# Single-residue replacements in a minibinder against a Marinomonas substrate-binding protein

The target is a substrate-binding domain-containing protein from Marinomonas sp. GJ51-6.

Target sequence: MLDKEGQKKIAFCSTWLDRRAMLRKKAWEAALVENGLEAHRFVNTNERTSFHTGADAISEILNLWPDTDAVFFVNDDMAGGAVMQCQRYGIQVGKELDIVGFNDLDFAEVINPRLTTIRIPRVEMAEMAVTTLIALIEQKPVETLHATMPYELMERESA

Starting minibinder sequence: GLLDKYDRDFARGLDQFEKLWKAAYGDDPDAAELLKIIKAVFRKEFAKAMKKLRKKAAGESDKKTRKLFKEALKEFKKDAVASLEDEFEKFN

Co-folded model of the target and the binder:
């Protein structure tokens, strides 16, 4: 997704850098560097996440780097605001500029274009957690949990 | 009693669950916050299931109480899964 053929100019937008945001920024940087891509187009809003903050952030990114091909936002709220702002600019999201979020919030499937994002598989995680606890309560064998979170890419039209 | 043993089993099980979770996901950016949500749901729903069990098991034999506990765990599972799904949907 972020490493699509022909895309070479990728930006990342975060709110203030708490531990979760810092880890996501580092993962983003590492992925770009590993693929020989620039990892300098970073914006930190230092504001609480919101649709308005996302709209302002995409405006700043495009002002600083007008040739940006894709933007990864630390969460769906900011990505959603950016999509709406791009529509106001007449920018074709998913064609001229890719936008990706994180968390797969409810609105991701109803915004236009629908938002490409990353989700925690809620049903699977909930069932695994409860089943594991019940086995522990009953002193039954439990399987080792997976070494990484089972995040799932939700591909939609925004990217 | 047996009911008190089940509460202790839960406390031990939850402690073991936390250790497993941290061992598997300790470096993940979301792991600590998700664990907090999971533990809160587990405590709430298990307490609710045990409150009902204590009423049903009052005056009953240990054999009947063990059977009732199995039913309480089924109810706990159903309620806890639903609660976690809801909390995970709101997670951001």
């Amino acid at each position: 997704m972020l490493d699509k053929e022909g895309q070479k100019k990728i930006a990342f937008c975060s709110t203030w850098l708490d531990r979760r945001a810092m880890l996501r920024k580092k993962a983003w940087e590492a992925a770009l560097v590993e693929n020989g891509l620039e990892a300098h187009r970073f914006v930190n809003t230092n504001e609480r996440t919101s649709f308005h903050t996302g709209a302002d952030a995409i405006s700043e990114i495009l002002n600083l780097w007008p040739d940006t091909d894709a933007v990864f936002f630390v969460n769906d709220d900011m990505a959603g605001g950016a999509v709406m702002q791009c529509q106001r600019y007449g920018i074709q999201v998913g064609k001229e500029l890719d936008i990706v979020g994180f968390n797969d919030l409810d609105f991701a499937e109803v915004i236009n274009p629908r938002l490409t994002t990353i989700r925690i598989p809620r049903v699977e995680m909930a069932e695994m957690a409860v089943t594991t606890l019940i086995a522990l309560i009953e002193q039954k064998p439990v399987e080792t949990l997976h070494a990484t979170m089972p995040y799932e890419l939700m591909e939609r039209e925004s990217a | 009693g047996l009911l008190d043993k089940y509460d202790r089993d839960f406390a031990r099980g939850l402690d073991q669950f936390e250790k497993l979770w941290k061992a598997a996901y300790g470096d993940d950016p979301d792991a600590a916050e998700l664990l907090k949500i999971i533990k809160a749901v587990f405590r709430k729903e298990f307490a609710k299931a045990m409150k009902k069990l204590r009423k049903k098991a009052a005056g009953e034999s240990d054999k009947k109480t063990r059977k009732l506990f199995k039913e309480a765990l089924k109810e706990f599972k159903k309620d806890a899964v639903a609660s976690l799904e809801d909390e995970f949907e709101k997670f951001n």

All structures and binding effects described here come from computational prediction, and none is measured.

1. The first candidate carries P29E in binder helix 2. It is predicted to perform on a par with the template, meaning the best design so far, here the starting sequence. Proline lies against target R20, L23 and R24, whereas glutamate keeps only L23 and forms no salt bridge with either arginine. Elsewhere, binder A31 takes over from W21 against target M149, and contacts from binder L34 to target I120 and binder E89 to target R122 lapse. The template retains P29.

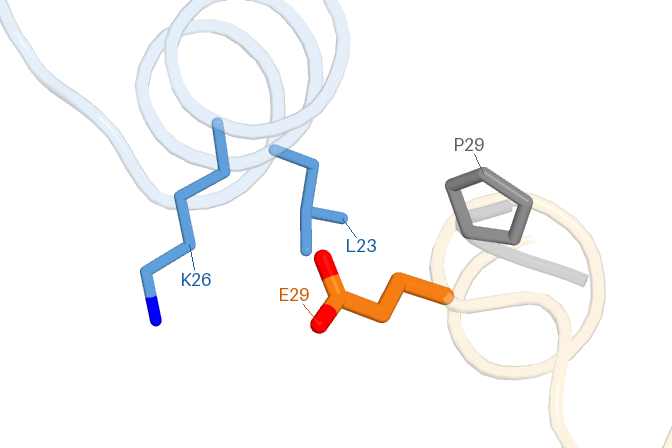
P29E beside target L23 and K26, with the earlier binder superimposed on the new pose, the old side chain in gray, the new one in orange and target residues in blue. In every panel, a dashed line is a polar contact in that particular model; the discussion ignores those that don't recur across predictions.

2. The F17V candidate, altered in binder helix 1, shows better predicted binding. Phenylalanine contacts A129, T132 and L136 on a target helix, while valine rests against T132 and L133. Binder L20 moves from target L136 to L145, binder Y25 gains target M125, and the backbone of binder D27 forms a hydrogen bond to target R19. Removing the bulky ring may let the binder settle more favorably along this largely nonpolar surface. F17V enters the template.

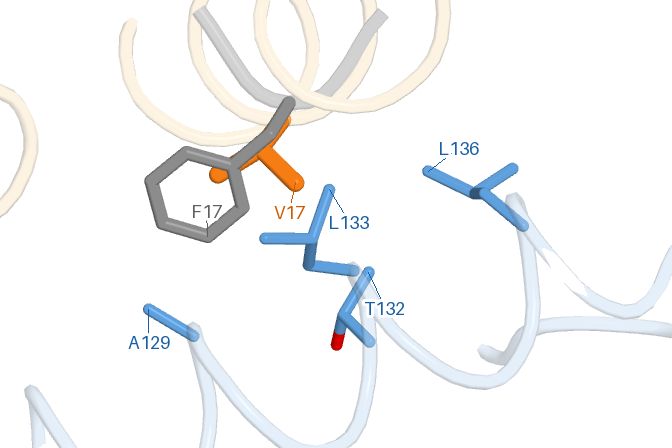
F17V with target residues A129, T132, L133 and L136.

3. For D30E, in binder helix 2, the prediction is essentially no change in affinity. Aspartate makes a salt bridge with target R24 and a hydrogen bond to target Y151. The longer glutamate bridges to both R24 and R122 of the target and reaches F102, but loses the hydrogen bond. The link from the binder D27 backbone to target R19 also disappears, while binder K77 gains a hydrogen bond to target T131. These gains and losses may cancel, and D30 stays.

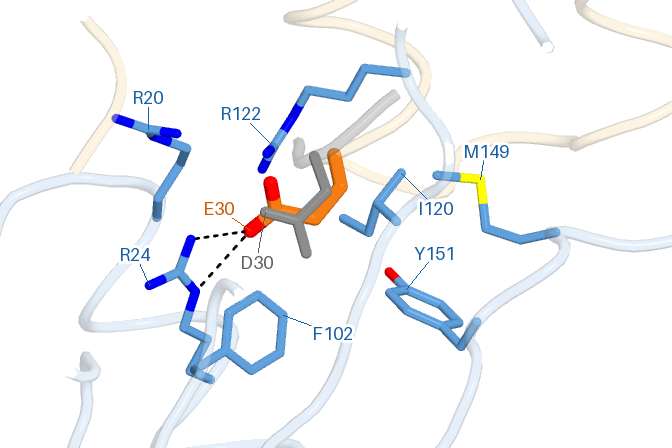
D30E among target residues R20, R24, F102, I120, R122, M149 and Y151.

4. Against the target, the F91N form is expected to perform about as well as the template. In this model, phenylalanine in the binder's C-terminal loop only grazes target L105, and asparagine makes similarly marginal contact with target R122. The ring probably buries too little surface for a small polar substitute to matter. The replacement is not kept.

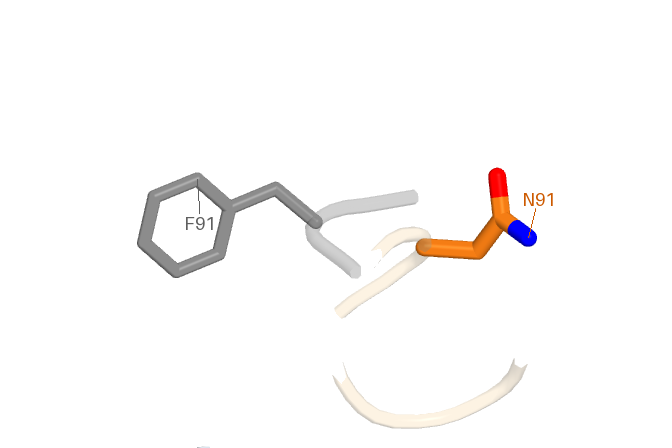
F91N with the earlier binder superimposed on the new pose and no target residue near enough to be drawn.

5. The V17M candidate shows largely unchanged binding in the prediction. Valine in binder helix 1 sits against target T132 and L133, whereas methionine only brushes A129, T132 and L136. Among other shifts, binder L14 picks up target L133 and binder R12 forms a hydrogen bond to the backbone of target L136, while binder L20 leaves target L145. A flexible nonpolar chain appears to be tolerated, perhaps because its neighbors compensate. The template keeps V17.

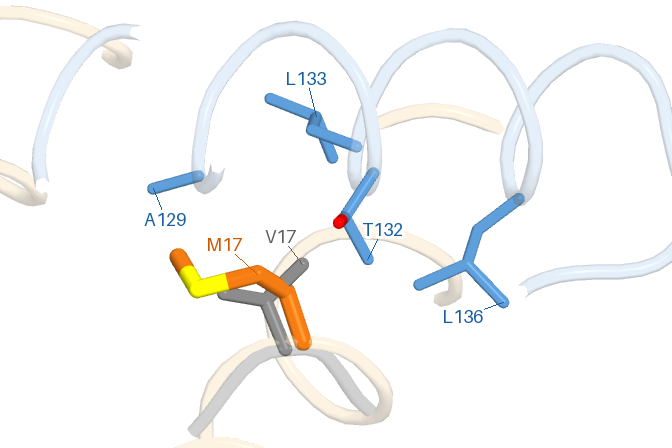
V17M with target residues A129, T132, L133 and L136.

6. D28N, in the loop between binder helices 1 and 2, registers a predicted affinity gain. Both aspartate and asparagine lie against target M149 and form a hydrogen bond to target Y151, so the contacts do not explain the difference. One possibility is that a neutral amide costs less to withdraw from water than a carboxylate, while supplying a comparable hydrogen bond. D28N joins F17V in the template.

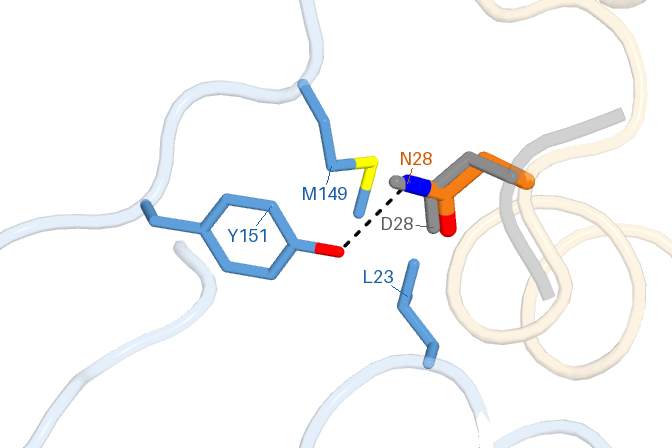
D28N with target residues L23, M149 and Y151.

7. The F46W form, altered in binder helix 2, is modelled as performing level with the template. Phenylalanine has no persistent contact with the target, and the larger tryptophan extends to target I137. Meanwhile, binder F76 loses its contact with target V130. The added nonpolar contact may be too peripheral to help, or may be offset by that loss. F46 remains.

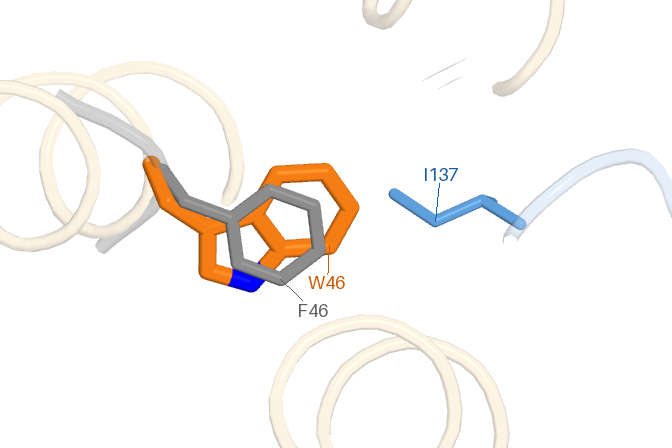
F46W beside target residue I137.

8. The F42L candidate shows about the same computed binding as the template. From binder helix 2, phenylalanine spans target A129, V130 and L133, while leucine reaches only V130. Binder L14 gains target L133, and binder F76 loses target V130. The patch seems to accept a smaller hydrophobic residue, possibly because other binder side chains share in covering it. The template is unchanged.

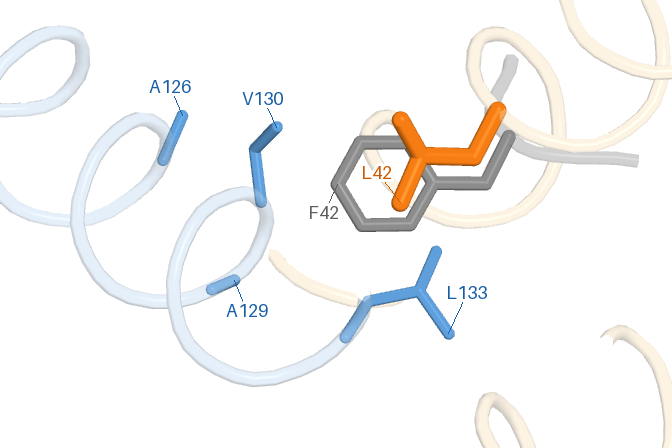
F42L with target residues A126, A129, V130 and L133.

9. F46Y registers as neutral for predicted affinity. Tyrosine adds a hydroxyl to a ring in binder helix 2 that otherwise makes no lasting target contact, and it just skims target I137. So slight an approach to an aliphatic side chain, which offers the hydroxyl no hydrogen-bonding partner, probably contributes little. The replacement is set aside.

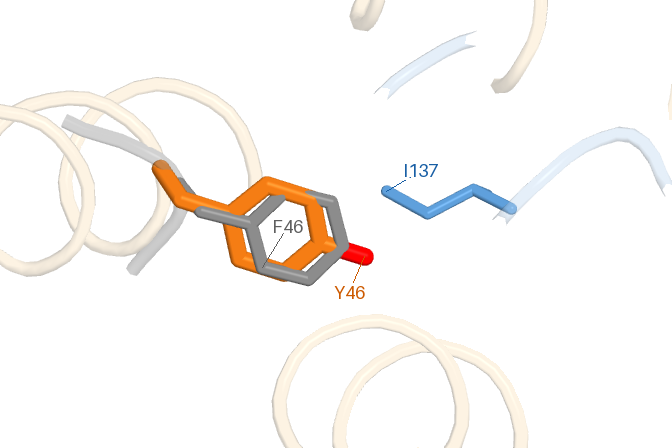
F46Y beside target residue I137.

10. Against the target, the Q16M form is predicted to match the template. Glutamine in binder helix 1 leans on target L136, and methionine does the same, with no changes elsewhere. Although methionine is chemically a closer match for leucine, the methylene groups of glutamine may already provide what this contact can offer. Q16 is retained.

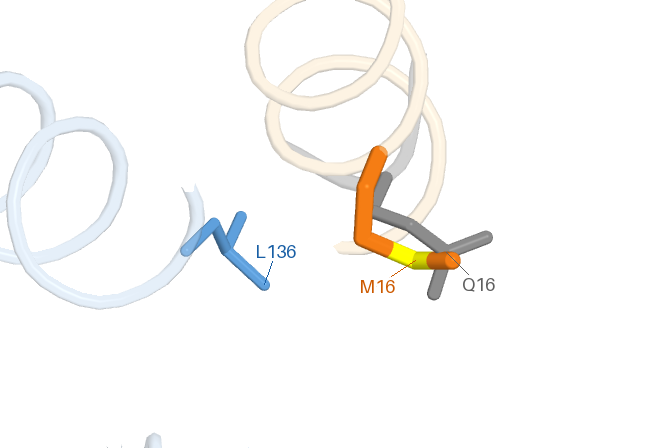
Q16M beside target residue L136.

11. The F91V candidate shows no clear change in modelled binding. In the current template, this phenylalanine near the binder's C terminus rests against target R20 and R122. Valine makes only glancing contacts with target R20, N103, L105 and R122. Together with the asparagine result, this suggests that the ring contributes little. F91 stays in the template.

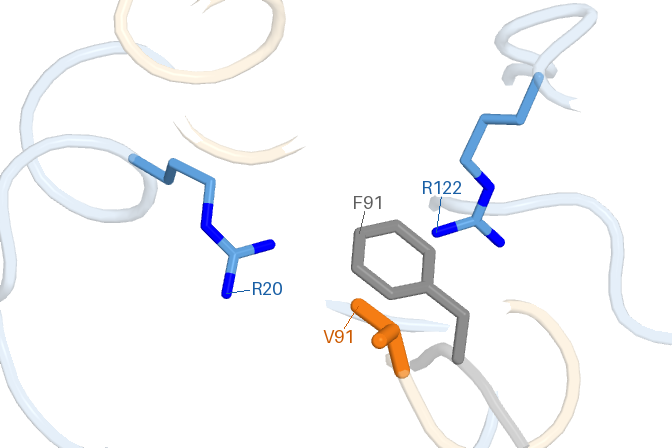
F91V with target residues R20 and R122.

12. V17F, which restores the starting residue in binder helix 1, registers a predicted affinity loss. The ring keeps target T132 but exchanges L133 for A129. Binder R12, L20 and V81 regain target Q139, L136 and V130, respectively, while binder D30 loses target I120 and binder L34 loses target R122 and M125. Since valine and methionine fare alike, the likely problem is the rigid bulk of the ring, which may disturb how helix 2 meets the target. Valine is thus favored over phenylalanine with or without D28N, and it is kept.

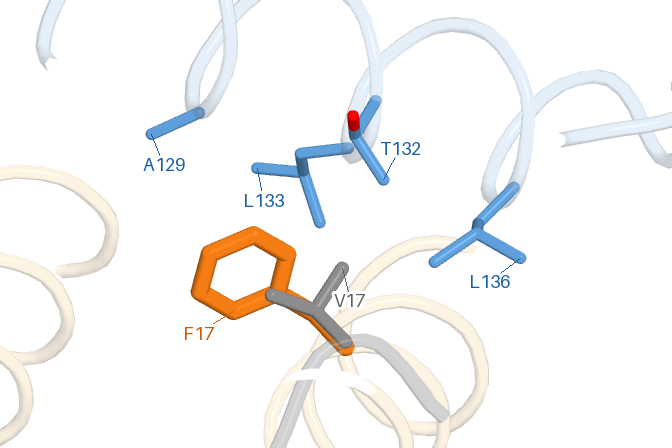
V17F with target residues A129, T132, L133 and L136.

13. The Q16K form is computed to perform comparably to the template. Lysine preserves the contact that glutamine makes with target L136, presumably through its aliphatic stem, and its charge finds no target partner. Polar, nonpolar and positively charged chains of broadly similar length therefore all appear acceptable at this helix 1 site. The replacement is not carried forward.

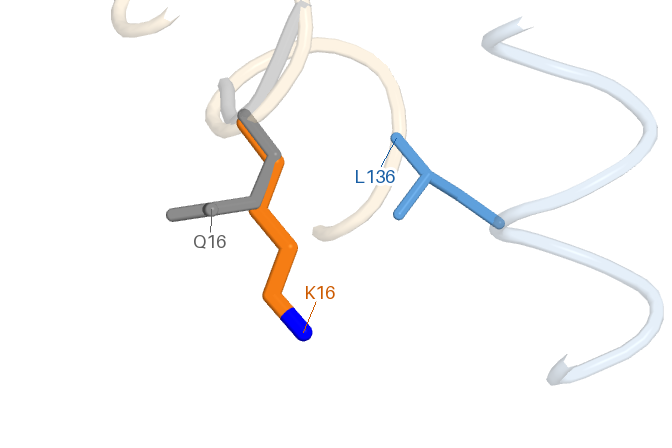
Q16K beside target residue L136.

14. The L73T candidate, altered in binder helix 3, shows essentially unchanged predicted binding. Leucine contacts I137 and E138 at the end of a target helix, whereas the shorter threonine lightly meets I134 and E138. A close approach between the negative charges of binder E85 and target E127 also disappears. That relief could offset the reduced packing, although this candidate does not separate the two effects. L73 remains.

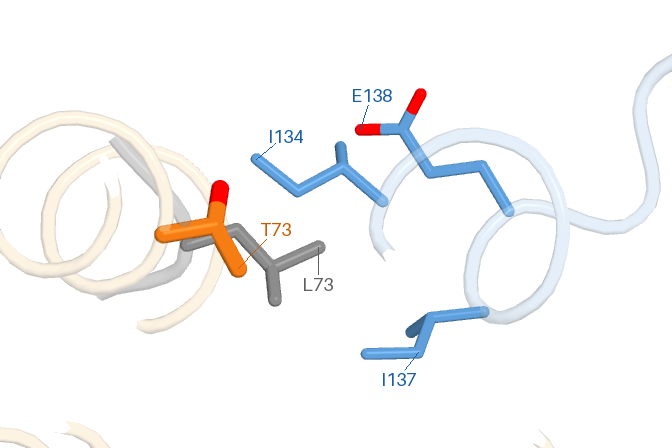
L73T with target residues I134, I137 and E138.

15. For L20I, in binder helix 1, the expected effect on affinity is negligible. Leucine and isoleucine both sit against target L145, and the rest of the interface keeps its contacts. Moving the branch point preserves size and hydrophobicity, which appears sufficient here. The template keeps L20.

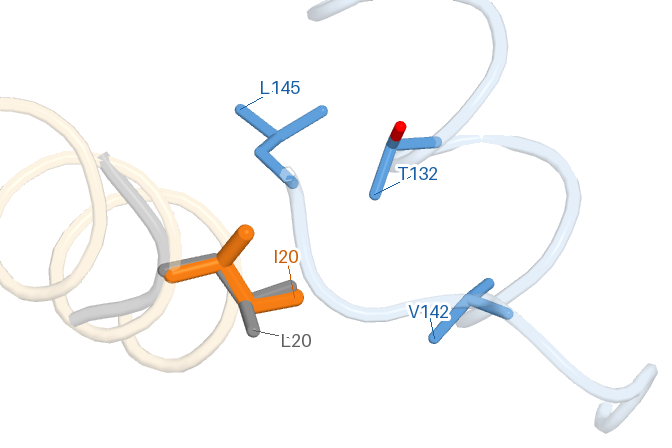
L20I with target residues T132, V142 and L145.

16. Against the target, the L20Y form is predicted to perform on a par with the template. Tyrosine gives up the contact that leucine makes with target L145 and lies against target T132 and V142 instead. The site seems to have room for a ring, which trades one patch of surface for another without evident benefit. The replacement is not adopted.

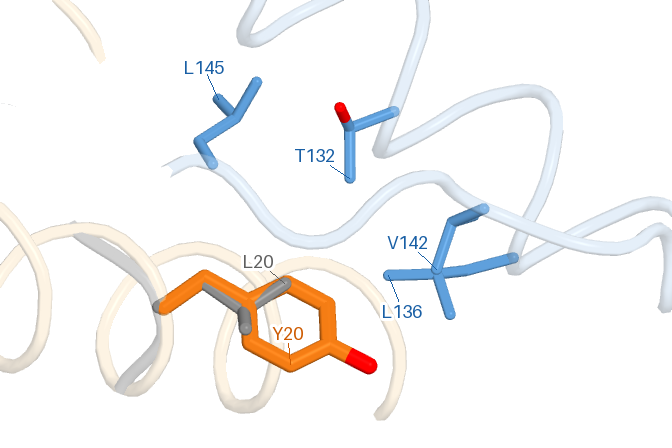
L20Y with target residues T132, L136, V142 and L145.

The best design overall carries F17V and D28N. It is predicted to bind far better than the starting design, and its interface is modelled with confidence.

Final minibinder sequence: GLLDKYDRDFARGLDQVEKLWKAAYGDNPDAAELLKIIKAVFRKEFAKAMKKLRKKAAGESDKKTRKLFKEALKEFKKDAVASLEDEFEKFN

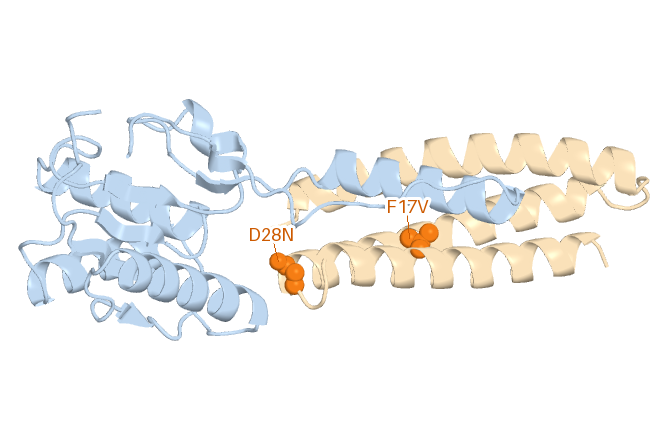
The whole final complex, with the target in pale blue, the binder in pale orange and the side chains that differ from the start as orange spheres.

For this target, the predictions favor a binder that covers the helix running from R122 to E138 with mostly nonpolar side chains. Binder F10, V17, F42 and F76 gather around target L133, while binder L34, I38 and F88 cover the end near target R122 and A126. Binder L20, W21, A24 and Y25 extend this surface across the target segment from L145 to M149. Many of these positions are never varied, so their roles rest on modelled contacts alone. At binder position 17, the predictions favor a nonaromatic hydrophobic residue, either valine or methionine.

The main polar contacts come from binder N28 and D30, which form hydrogen bonds to target Y151, with D30 also pairing with target R24. The predictions favor a neutral amide at binder position 28 and accept either acidic residue at 30. They are indifferent to the replacements tried at binder positions 16, 20, 29, 42, 46, 73 and 91, where extra bulk or new contacts bring no clear gain. The choices they point to avoiding are phenylalanine at binder position 17 and aspartate at binder position 28.